# Nanobody substitutions against a HicB family antitoxin

The target, a type II toxin-antitoxin system HicB family antitoxin from Paludibaculum (possibly one domain of it): MADQYIAVVEQGERNLSAYFPDLPGCVATGSDLEELKANLAVALRRHLEAMRAHGEEPPAPGTQFLTVETP

The starting nanobody: DVQLVESGGGSVQAGGSLRLSCAASGKTSSLKIFGWFRQAPGKEREGVAAGIRNGRLKYYADSVKGRFTVSLDNAENTVYLQMNSLKPEDTALYYCAATELGFISFGALGEDLYWGQGTQVTVSS

Computed backbone of the complex, before any changes:
């Protein structure tokens, strides 16, 4: 299985966008979450394939979610 | 049928600033992501910055973070690149790019991008 990378999703006026904190230059957008997830998967695969084709090892996933309640 | 035309290139001294513009014309309503790329002599084309239409997300290569700012004017279908604190290593032919796809990967550019002809930026020490 390939590694799992965290994507950070931002809400726009009429769309969603996302990027991978651990994979600079890999970004996506979609009109809803389903479309966004599909585009993220394609972007991720192409990004990782390009890194390996250049002889680069993809960085290990290093991002975690943490939620903190307000006092 | 999309056409991209860059402008604003030129020569400046190190530490100076330039603002690049890219005007899009034709069937521009389907364009989702706009980007700036550059190619220095003897090097491969590399991604510099990208913005998402109607989105808040802006992406920058590490080498330009804090110095370059991308912005989009959807009303005029124009994307800008404000370049501050320029260095000699920023010398390159700068290209505007755009895609109808819902994603971009700087390391895996495909045939799905529209490209401008480029505008030269030269930074002297």
């Amino acid at each position: 299985m390939a590694d799992q990378y965290i994507a950070v999703v931002e809400q726009g006026e009429r769309n969603l966008s996302a990027y991978f904190p651990d994979l600079p230059g890999c970004v996506a957008t979609g009109s809803d979450l389903e479309e966004l997830k599909a585009n993220l998967a394609v972007a991720l695969r192409r990004h990782l394939e390009a890194m390996r084709a250049h002889g680069e090892e993809p960085p290990a996933p290093g991002t975690q979610f943490l939620t903190v309640e307000t006092p | 049928d999309v056409q991209l035309v860059e402008s604003g290139g030129g020569s400046v001294q190190a530490g100076g600033s330039l603002r690049l513009s890219c005007a899009a014309s034709g069937k521009t309503s389907s364009l989702k992501i706009f980007g700036w790329f550059r190619q220095a002599p003897g090097k491969e084309r590399e991604g510099v910055a990208a913005g998402i239409r109607n989105g808040r997300l802006k992406y920058y290569a590490d080498s330009v973070k804090g110095r370059f700012t991308v912005s989009l004017d959807n009303a005029e279908n124009t994307v800008y690149l404000q370049m501050n604190s320029l260095k000699p290593e920023d010398t390159a032919l700068y290209y505007c790019a755009a895609t109808e796809l819902g994603f971009i990967s700087f390391g895996a550019l495909g045939e799905d991008l529209y490209w401008g002809q480029g505008t030269q930026v030269t930074v002297s020490s």

Numbering is sequential along each chain, without an antibody scheme. The site comprised the target's strands around Ser17–Tyr19 and Cys26–Thr29, the adjoining loops, and a helical face from Asn39 to His54. In the starting design, CDR2 lay across the strands, CDR3 paired with the target backbone at Gly25, Val27 and Thr29 and reached the helix, and CDR1 touched Thr29 and Glu35.

All structures and binding effects here were predicted computationally, and none was measured. Each candidate was made from and compared with the parent, the best design up to that point.

## 1. Ile52 to Arg

Changing Ile52 to Arg in CDR2 gave a candidate that badly underperformed the starting design in silico. The isoleucine had rested against target Ser17 and Thr29, whereas the arginine could not be placed with confidence. A long, charged side chain probably fitted poorly on this strand surface.

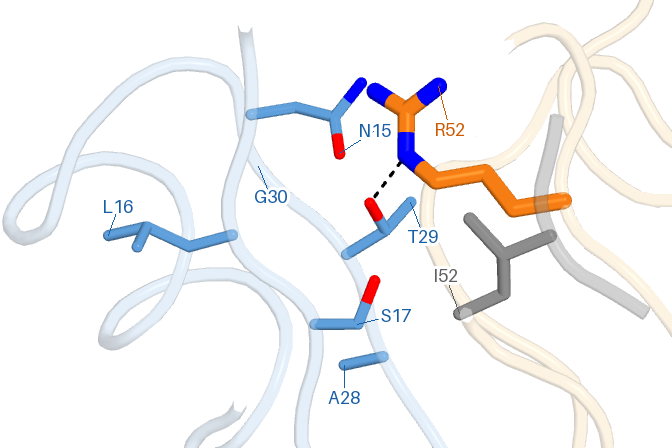
Ile52 to Arg near target Ser17 and Thr29, with the old side chain gray, the new one orange and target residues blue. Here and below, any dashes link polar atoms that lie close in one sampled model; some don't hold up in repeat predictions, and the text doesn't count them.

## 2. Gly107 to Tyr

With Gly107 to Tyr in CDR3, the candidate outperformed the parent in silico. Glycine had only grazed target Ala50 and His54. Tyrosine lay against target His47, Met51 and Glu56 and hydrogen-bonded to that glutamate, so the gain plausibly came from covering unused surface at the helix end. This became the parent.

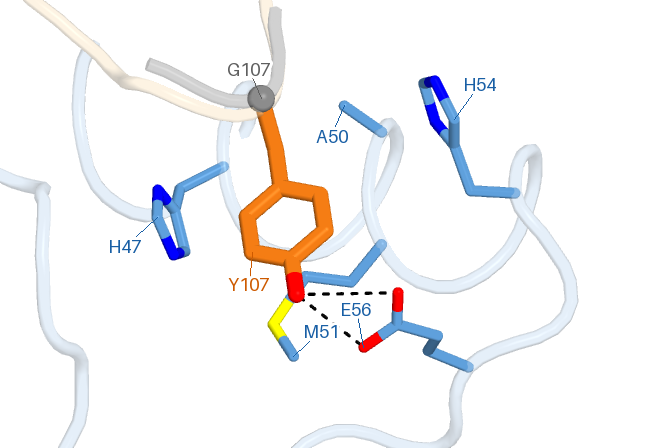
Gly107 to Tyr beside target His47, Met51 and Glu56.

## 3. Phe103 to Tyr, Ile104 to Met

Two CDR3 substitutions, Phe103 to Tyr and Ile104 to Met, together outperformed the parent computationally. The ring at 103 stayed against target Ala28, Val42, Ala43 and Arg46 and added a hydrogen bond to Arg46. Met104 kept the backbone bond to target Val27. The new hydroxyl offered an attractive explanation, but neither substitution was tested alone. Both were carried forward.

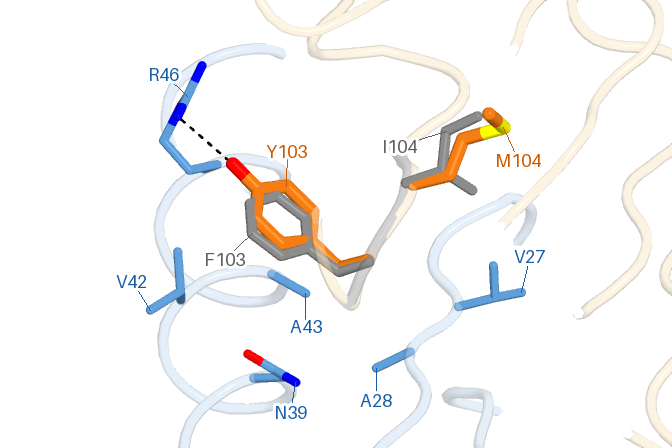
Phe103 to Tyr and Ile104 to Met among target Val27, Val42, Ala43 and Arg46.

## 4. Glu111 to Asp, Leu113 to Asp

Pairing Glu111 to Asp with Leu113 to Asp in CDR3 underperformed in silico. Neither position made a lasting target contact before or after, so the interface did not explain the loss. An effect on the loop's own conformation was possible.

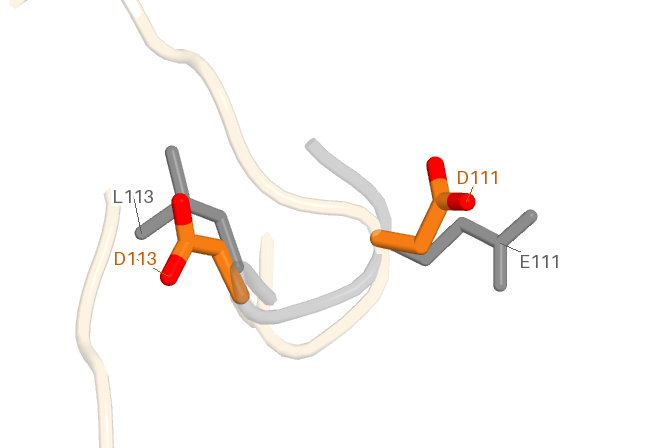
Glu111 to Asp and Leu113 to Asp, with no target residue near enough to draw.

## 5. Ile52 to Asn, Arg53 to Leu, Tyr107 to Thr

A candidate combining Ile52 to Asn, Arg53 to Leu and Tyr107 to Thr underperformed the parent in the predictions. Asn52 touched target Thr29 but no longer Ser17, while Leu53 preserved the backbone bond to target Asn15. Thr107 met target Ala50 and Met51 but gave up His47 and Glu56. Either shrunken contact could have contributed.

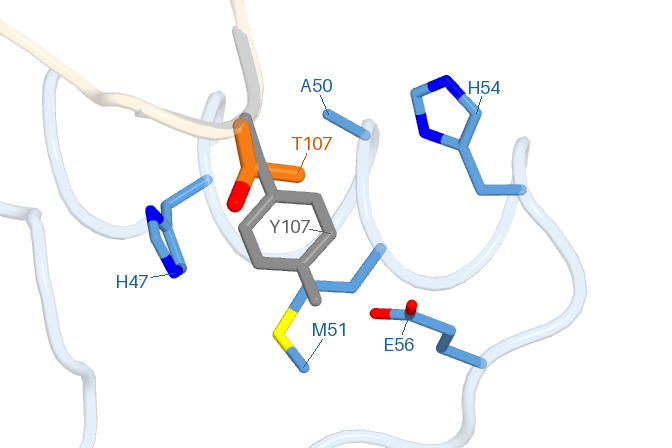
Tyr107 to Thr beside target His47, Ala50, Met51 and Glu56.

## 6. Glu111 to Asp

On its own, Glu111 to Asp matched the parent in silico and was not adopted. The position again made no stable target contact. This suggested that candidate 4 had suffered from Leu113 to Asp, alone or in combination.

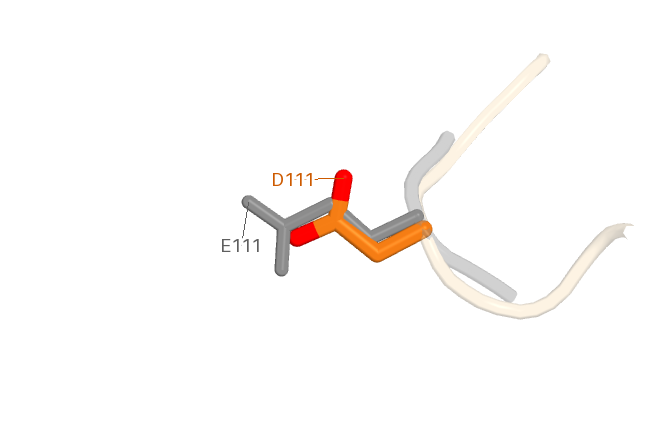
Glu111 to Asp, with no target residue close enough to show.

## 7. Gly102 to Ile

Gly102 to Ile, in CDR3, underperformed by a wide margin in silico. The backbone bond to target Thr29 survived, and the new side chain touched Thr29 and Asn39. In CDR1, however, Lys32 lost its salt bridge to target Glu35 and Ile33 came off Thr29. Added bulk seemed to displace neighbors where glycine had allowed a close approach.

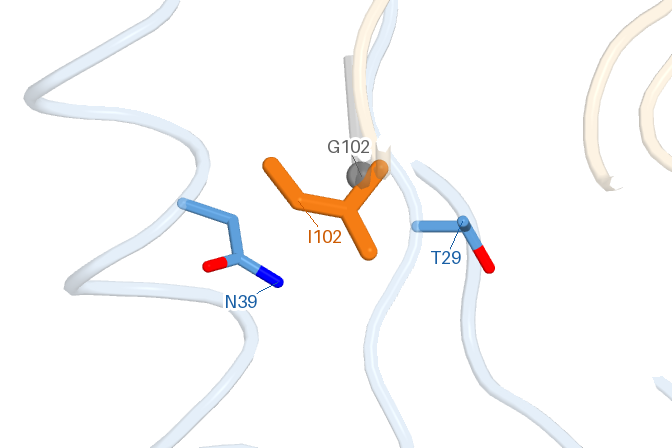
Gly102 to Ile next to target Thr29 and Asn39.

## 8. Ile33 to Asn

Computed performance fell far below the parent's with Ile33 to Asn in CDR1. Isoleucine had packed against target Thr29, which asparagine scarcely reached. The threonine's methyl group probably favored a nonpolar neighbor.

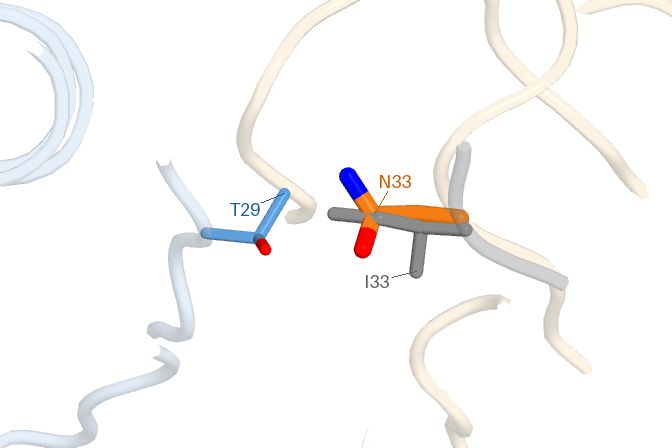
Ile33 to Asn opposite target Thr29.

## 9. Ile52 to Ser, Ser105 to Val, Tyr107 to Phe

Together, Ile52 to Ser, Ser105 to Val and Tyr107 to Phe greatly underperformed in silico. Ser52 left target Ser17 and hardly touched Thr29. Val105 and Phe107 packed along the helix but could not make their predecessors' hydrogen bonds to target His47 and Glu56. Blame could not be assigned, although every replacement of Ile52 had now appeared in a losing candidate.

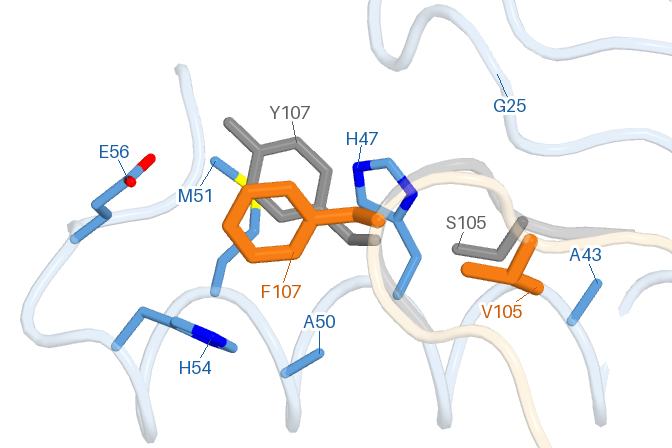
Tyr107 to Phe and Ser105 to Val along target Ala43, His47, Met51 and Glu56.

## 10. Met104 to Leu

Met104 to Leu performed on a par with the parent in silico, and methionine stayed. Both residues made the same backbone bond to target Val27, consistent with a contact that did not need methionine specifically.

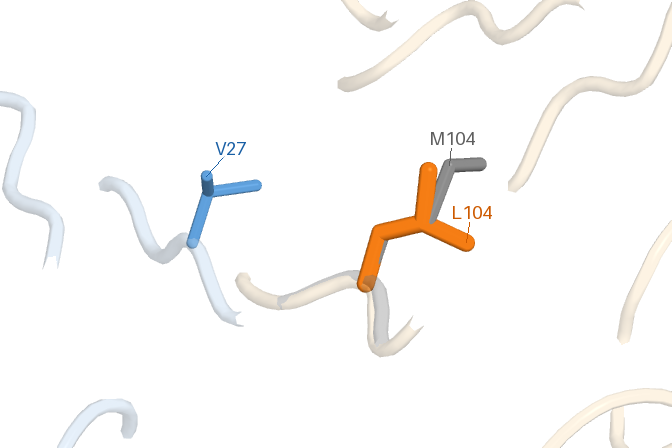
Met104 to Leu beside target Val27.

## 11. Asn54 to Tyr, Arg56 to Gly, Glu111 to Asp

The candidate carrying Asn54 to Tyr and Arg56 to Gly in CDR2, plus Glu111 to Asp, outperformed the parent in silico. Tyr54 retained the contact with target Arg14 and added a backbone bond to Glu13. Gly56 gave up the arginine's contact with target Gly12. Nearby, binder Leu57 exchanged packing on target Ser17 for a backbone hydrogen bond, while Lys32 moved from target Glu35 to Thr29.

Since Asp111 had been neutral alone and still made no steady contact, the CDR2 pair probably helped by reseating that loop. All three substitutions entered the parent.

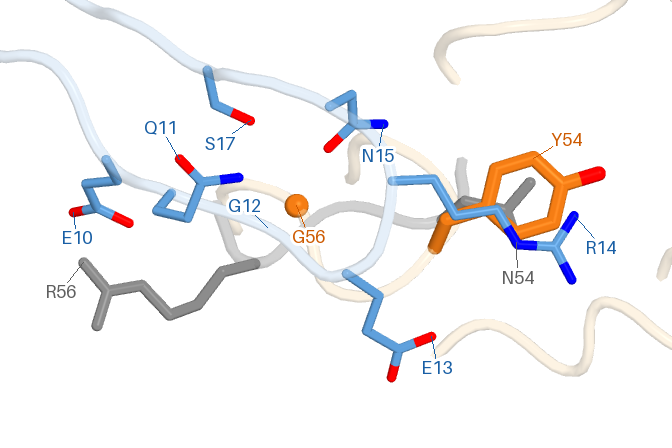
Asn54 to Tyr and Arg56 to Gly near target Gly12, Glu13, Arg14 and Ser17.

## 12. Gly56 to Arg, Phe106 to Leu, Tyr107 to Pro

Combining Gly56 to Arg, Phe106 to Leu and Tyr107 to Pro underperformed severely in the calculations. Arg56 only brushed target Glu10 and Gln11, and Leu106 maintained the packing and backbone bond at target Gly25. Pro107 kept target His47 but lost Met51 and Glu56. Proline's constrained backbone might also have distorted CDR3.

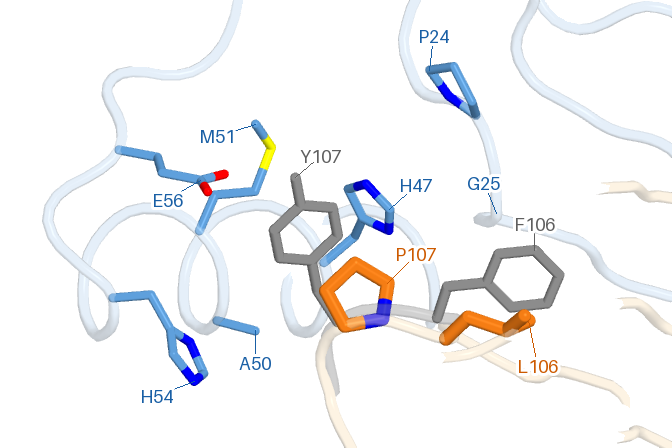
Tyr107 to Pro and Phe106 to Leu near target Gly25, His47, Met51 and Glu56.

## 13. Gly56 to Arg, Phe106 to Trp, Tyr107 to Val

With Gly56 to Arg, Phe106 to Trp and Tyr107 to Val, the candidate was level with the parent in silico and was not kept. Arg56 lay against target Gln11 and Gly12, Trp106 preserved the Gly25 contacts, and Val107 touched only His47. Valine had shed the same contacts as proline, so the previous loss more likely reflected proline's rigidity or the leucine at 106.

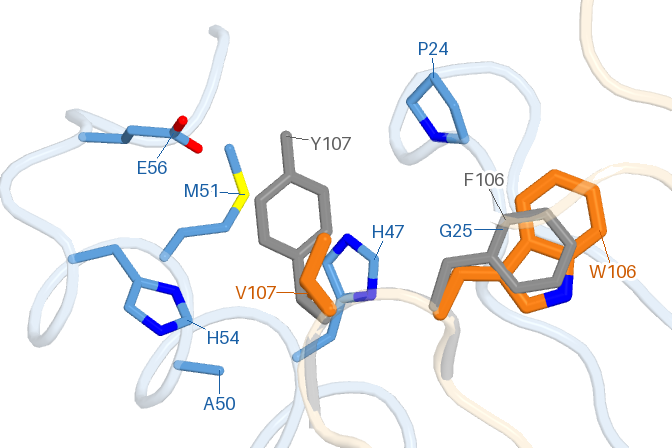
Tyr107 to Val and Phe106 to Trp near target Gly25 and His47.

## 14. Arg53 to Gly, Phe106 to Gln, Tyr107 to Glu

Arg53 to Gly, Phe106 to Gln and Tyr107 to Glu jointly made no appreciable difference in silico, so the parent stood. Gly53 still bonded to target Asn15 through its backbone. Gln106 held target Gly25 and added packing and a hydrogen bond at Pro24. Glu107 covered target His47 and Met51 but brought a like charge near Glu56. Gains and penalties may have cancelled.

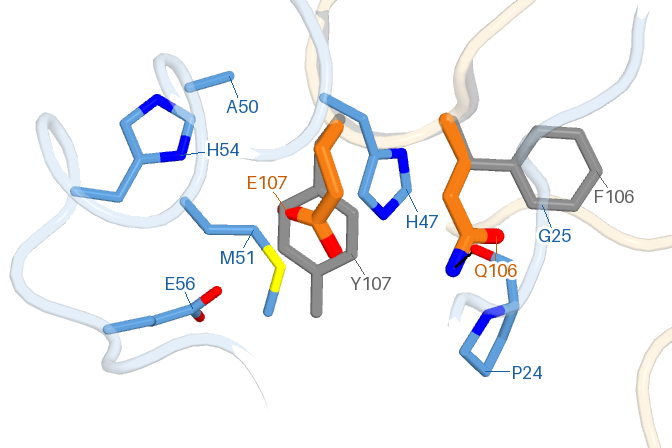
Tyr107 to Glu and Phe106 to Gln near target Pro24, Gly25, His47 and Glu56.

## 15. Gly55 to His, Tyr59 to Asn

The CDR2 pair Gly55 to His and Tyr59 to Asn neither outperformed nor underperformed in silico, and was set aside. Where glycine had made little contact, His55 packed into the target's Glu10–Ser17 region and hydrogen-bonded to the Glu10 and Gly12 backbone. Asn59 kept the Gly25 hydrogen bond and Val27 contact but lost packing on target Tyr19, Pro24 and Gly25. One change possibly offset the other.

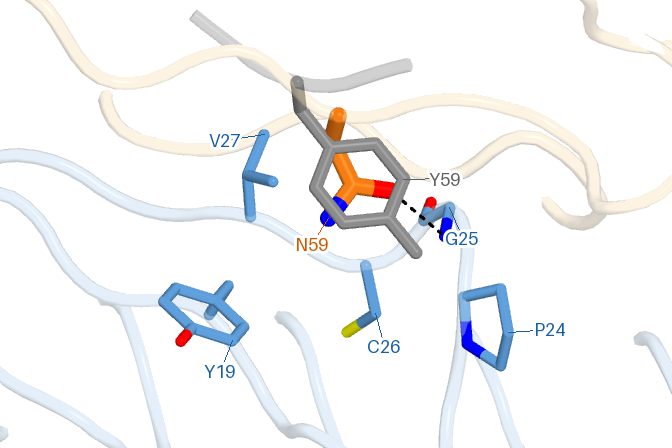
Tyr59 to Asn beside target Tyr19, Pro24, Gly25 and Val27.

## 16. Met104 to Thr

Met104 to Thr markedly underperformed the parent in silico. The backbone bond to target Val27 remained, although binder Tyr59 lost target Tyr19 and Leu57 shifted. Direct contacts did not account for so large a drop. Since isoleucine, methionine and leucine had all served here, a sizeable hydrophobic side chain might support the binder's own loop packing.

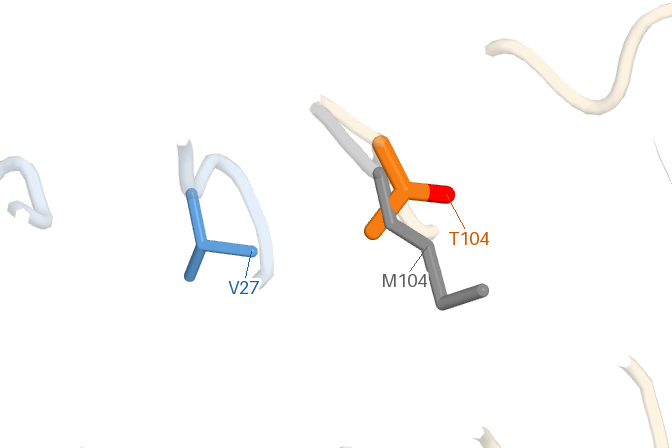
Met104 to Thr beside target Val27.

## 17. Ser105 to Leu

After Ser105 to Leu, computed performance was essentially unchanged, and serine was retained. Leucine abandoned the hydrogen bond and packing at target His47 and settled against Cys26, Ala43 and Arg46. Nonpolar contact apparently compensated for the polar one.

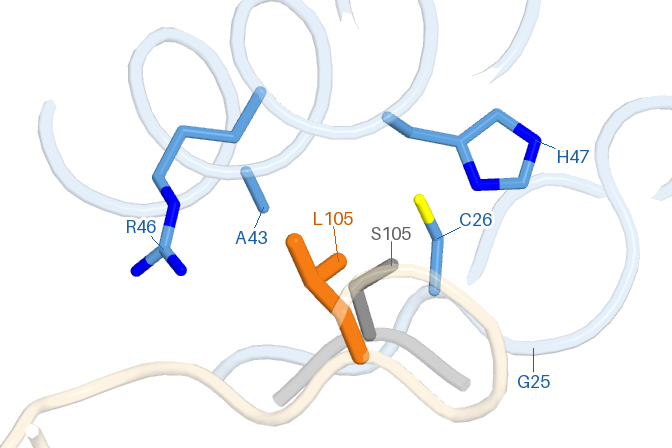
Ser105 to Leu among target Cys26, Ala43, Arg46 and His47.

## 18. Tyr54 to Val

Changing Tyr54 to Val yielded a candidate that underperformed in silico. Valine still touched target Arg14 and gained packing and a backbone bond at Asn15, but the backbone bond to Glu13 disappeared. Tyrosine probably seated CDR2 better against this target loop.

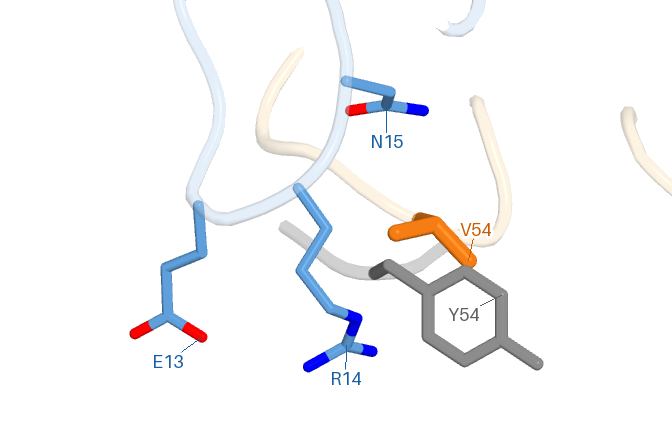
Tyr54 to Val against target Glu13, Arg14 and Asn15.

## 19. Tyr59 to Trp

Tyr59 to Trp underperformed the parent computationally. Tryptophan stayed on target Pro24 and Gly25 but lost Tyr19, Val27 and the hydrogen bond to the Gly25 backbone. The larger ring seemed unable to adopt the geometry that had allowed both tyrosine and asparagine to make that bond.

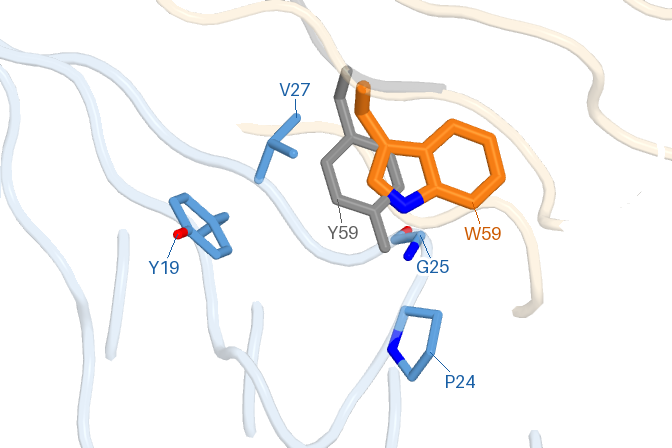
Tyr59 to Trp beside target Tyr19, Pro24, Gly25 and Val27.

## The final design and the target's preferences

Candidate 11 was the best overall: DVQLVESGGGSVQAGGSLRLSCAASGKTSSLKIFGWFRQAPGKEREGVAAGIRYGGLKYYADSVKGRFTVSLDNAENTVYLQMNSLKPEDTALYYCAATELGYMSFYALGDDLYWGQGTQVTVSS

It carried Asn54 to Tyr, Arg56 to Gly, Phe103 to Tyr, Ile104 to Met, Gly107 to Tyr and Glu111 to Asp. It far outperformed the starting design in silico, with a confidently predicted interface.

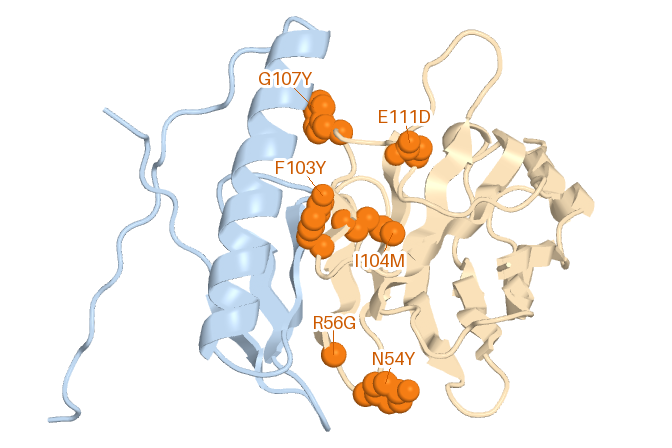
The final complex, with the target pale blue, the binder pale orange and side chains that differ from the start as orange spheres.

The predictions favored a CDR3 whose backbone at 102, 104 and 106 paired with target Thr29, Val27 and Gly25, with glycine at 102 and a sizeable hydrophobic residue at 104. Around target Thr29, they favored nonpolar isoleucines at binder 33 and 52.

On the helical face, the preferred design placed Tyr103 and Asp112 at target Arg46, and Tyr107 across His47, Met51 and Glu56. Tyr107 beat glycine, though valine and glutamate were tolerated alongside other substitutions. In CDR2, the models favored Tyr54 against the target's Glu13–Arg14 loop and a residue at 59 able to hydrogen-bond to Gly25. Binder positions 53, 105, 106 and 111 appeared more permissive.

The predictions argued against bulk at 102, polar replacements at 33, 52 and 104, valine at 54 and tryptophan at 59. Proline at 107 and aspartate at 113 were also suspect, although both were seen only in combinations.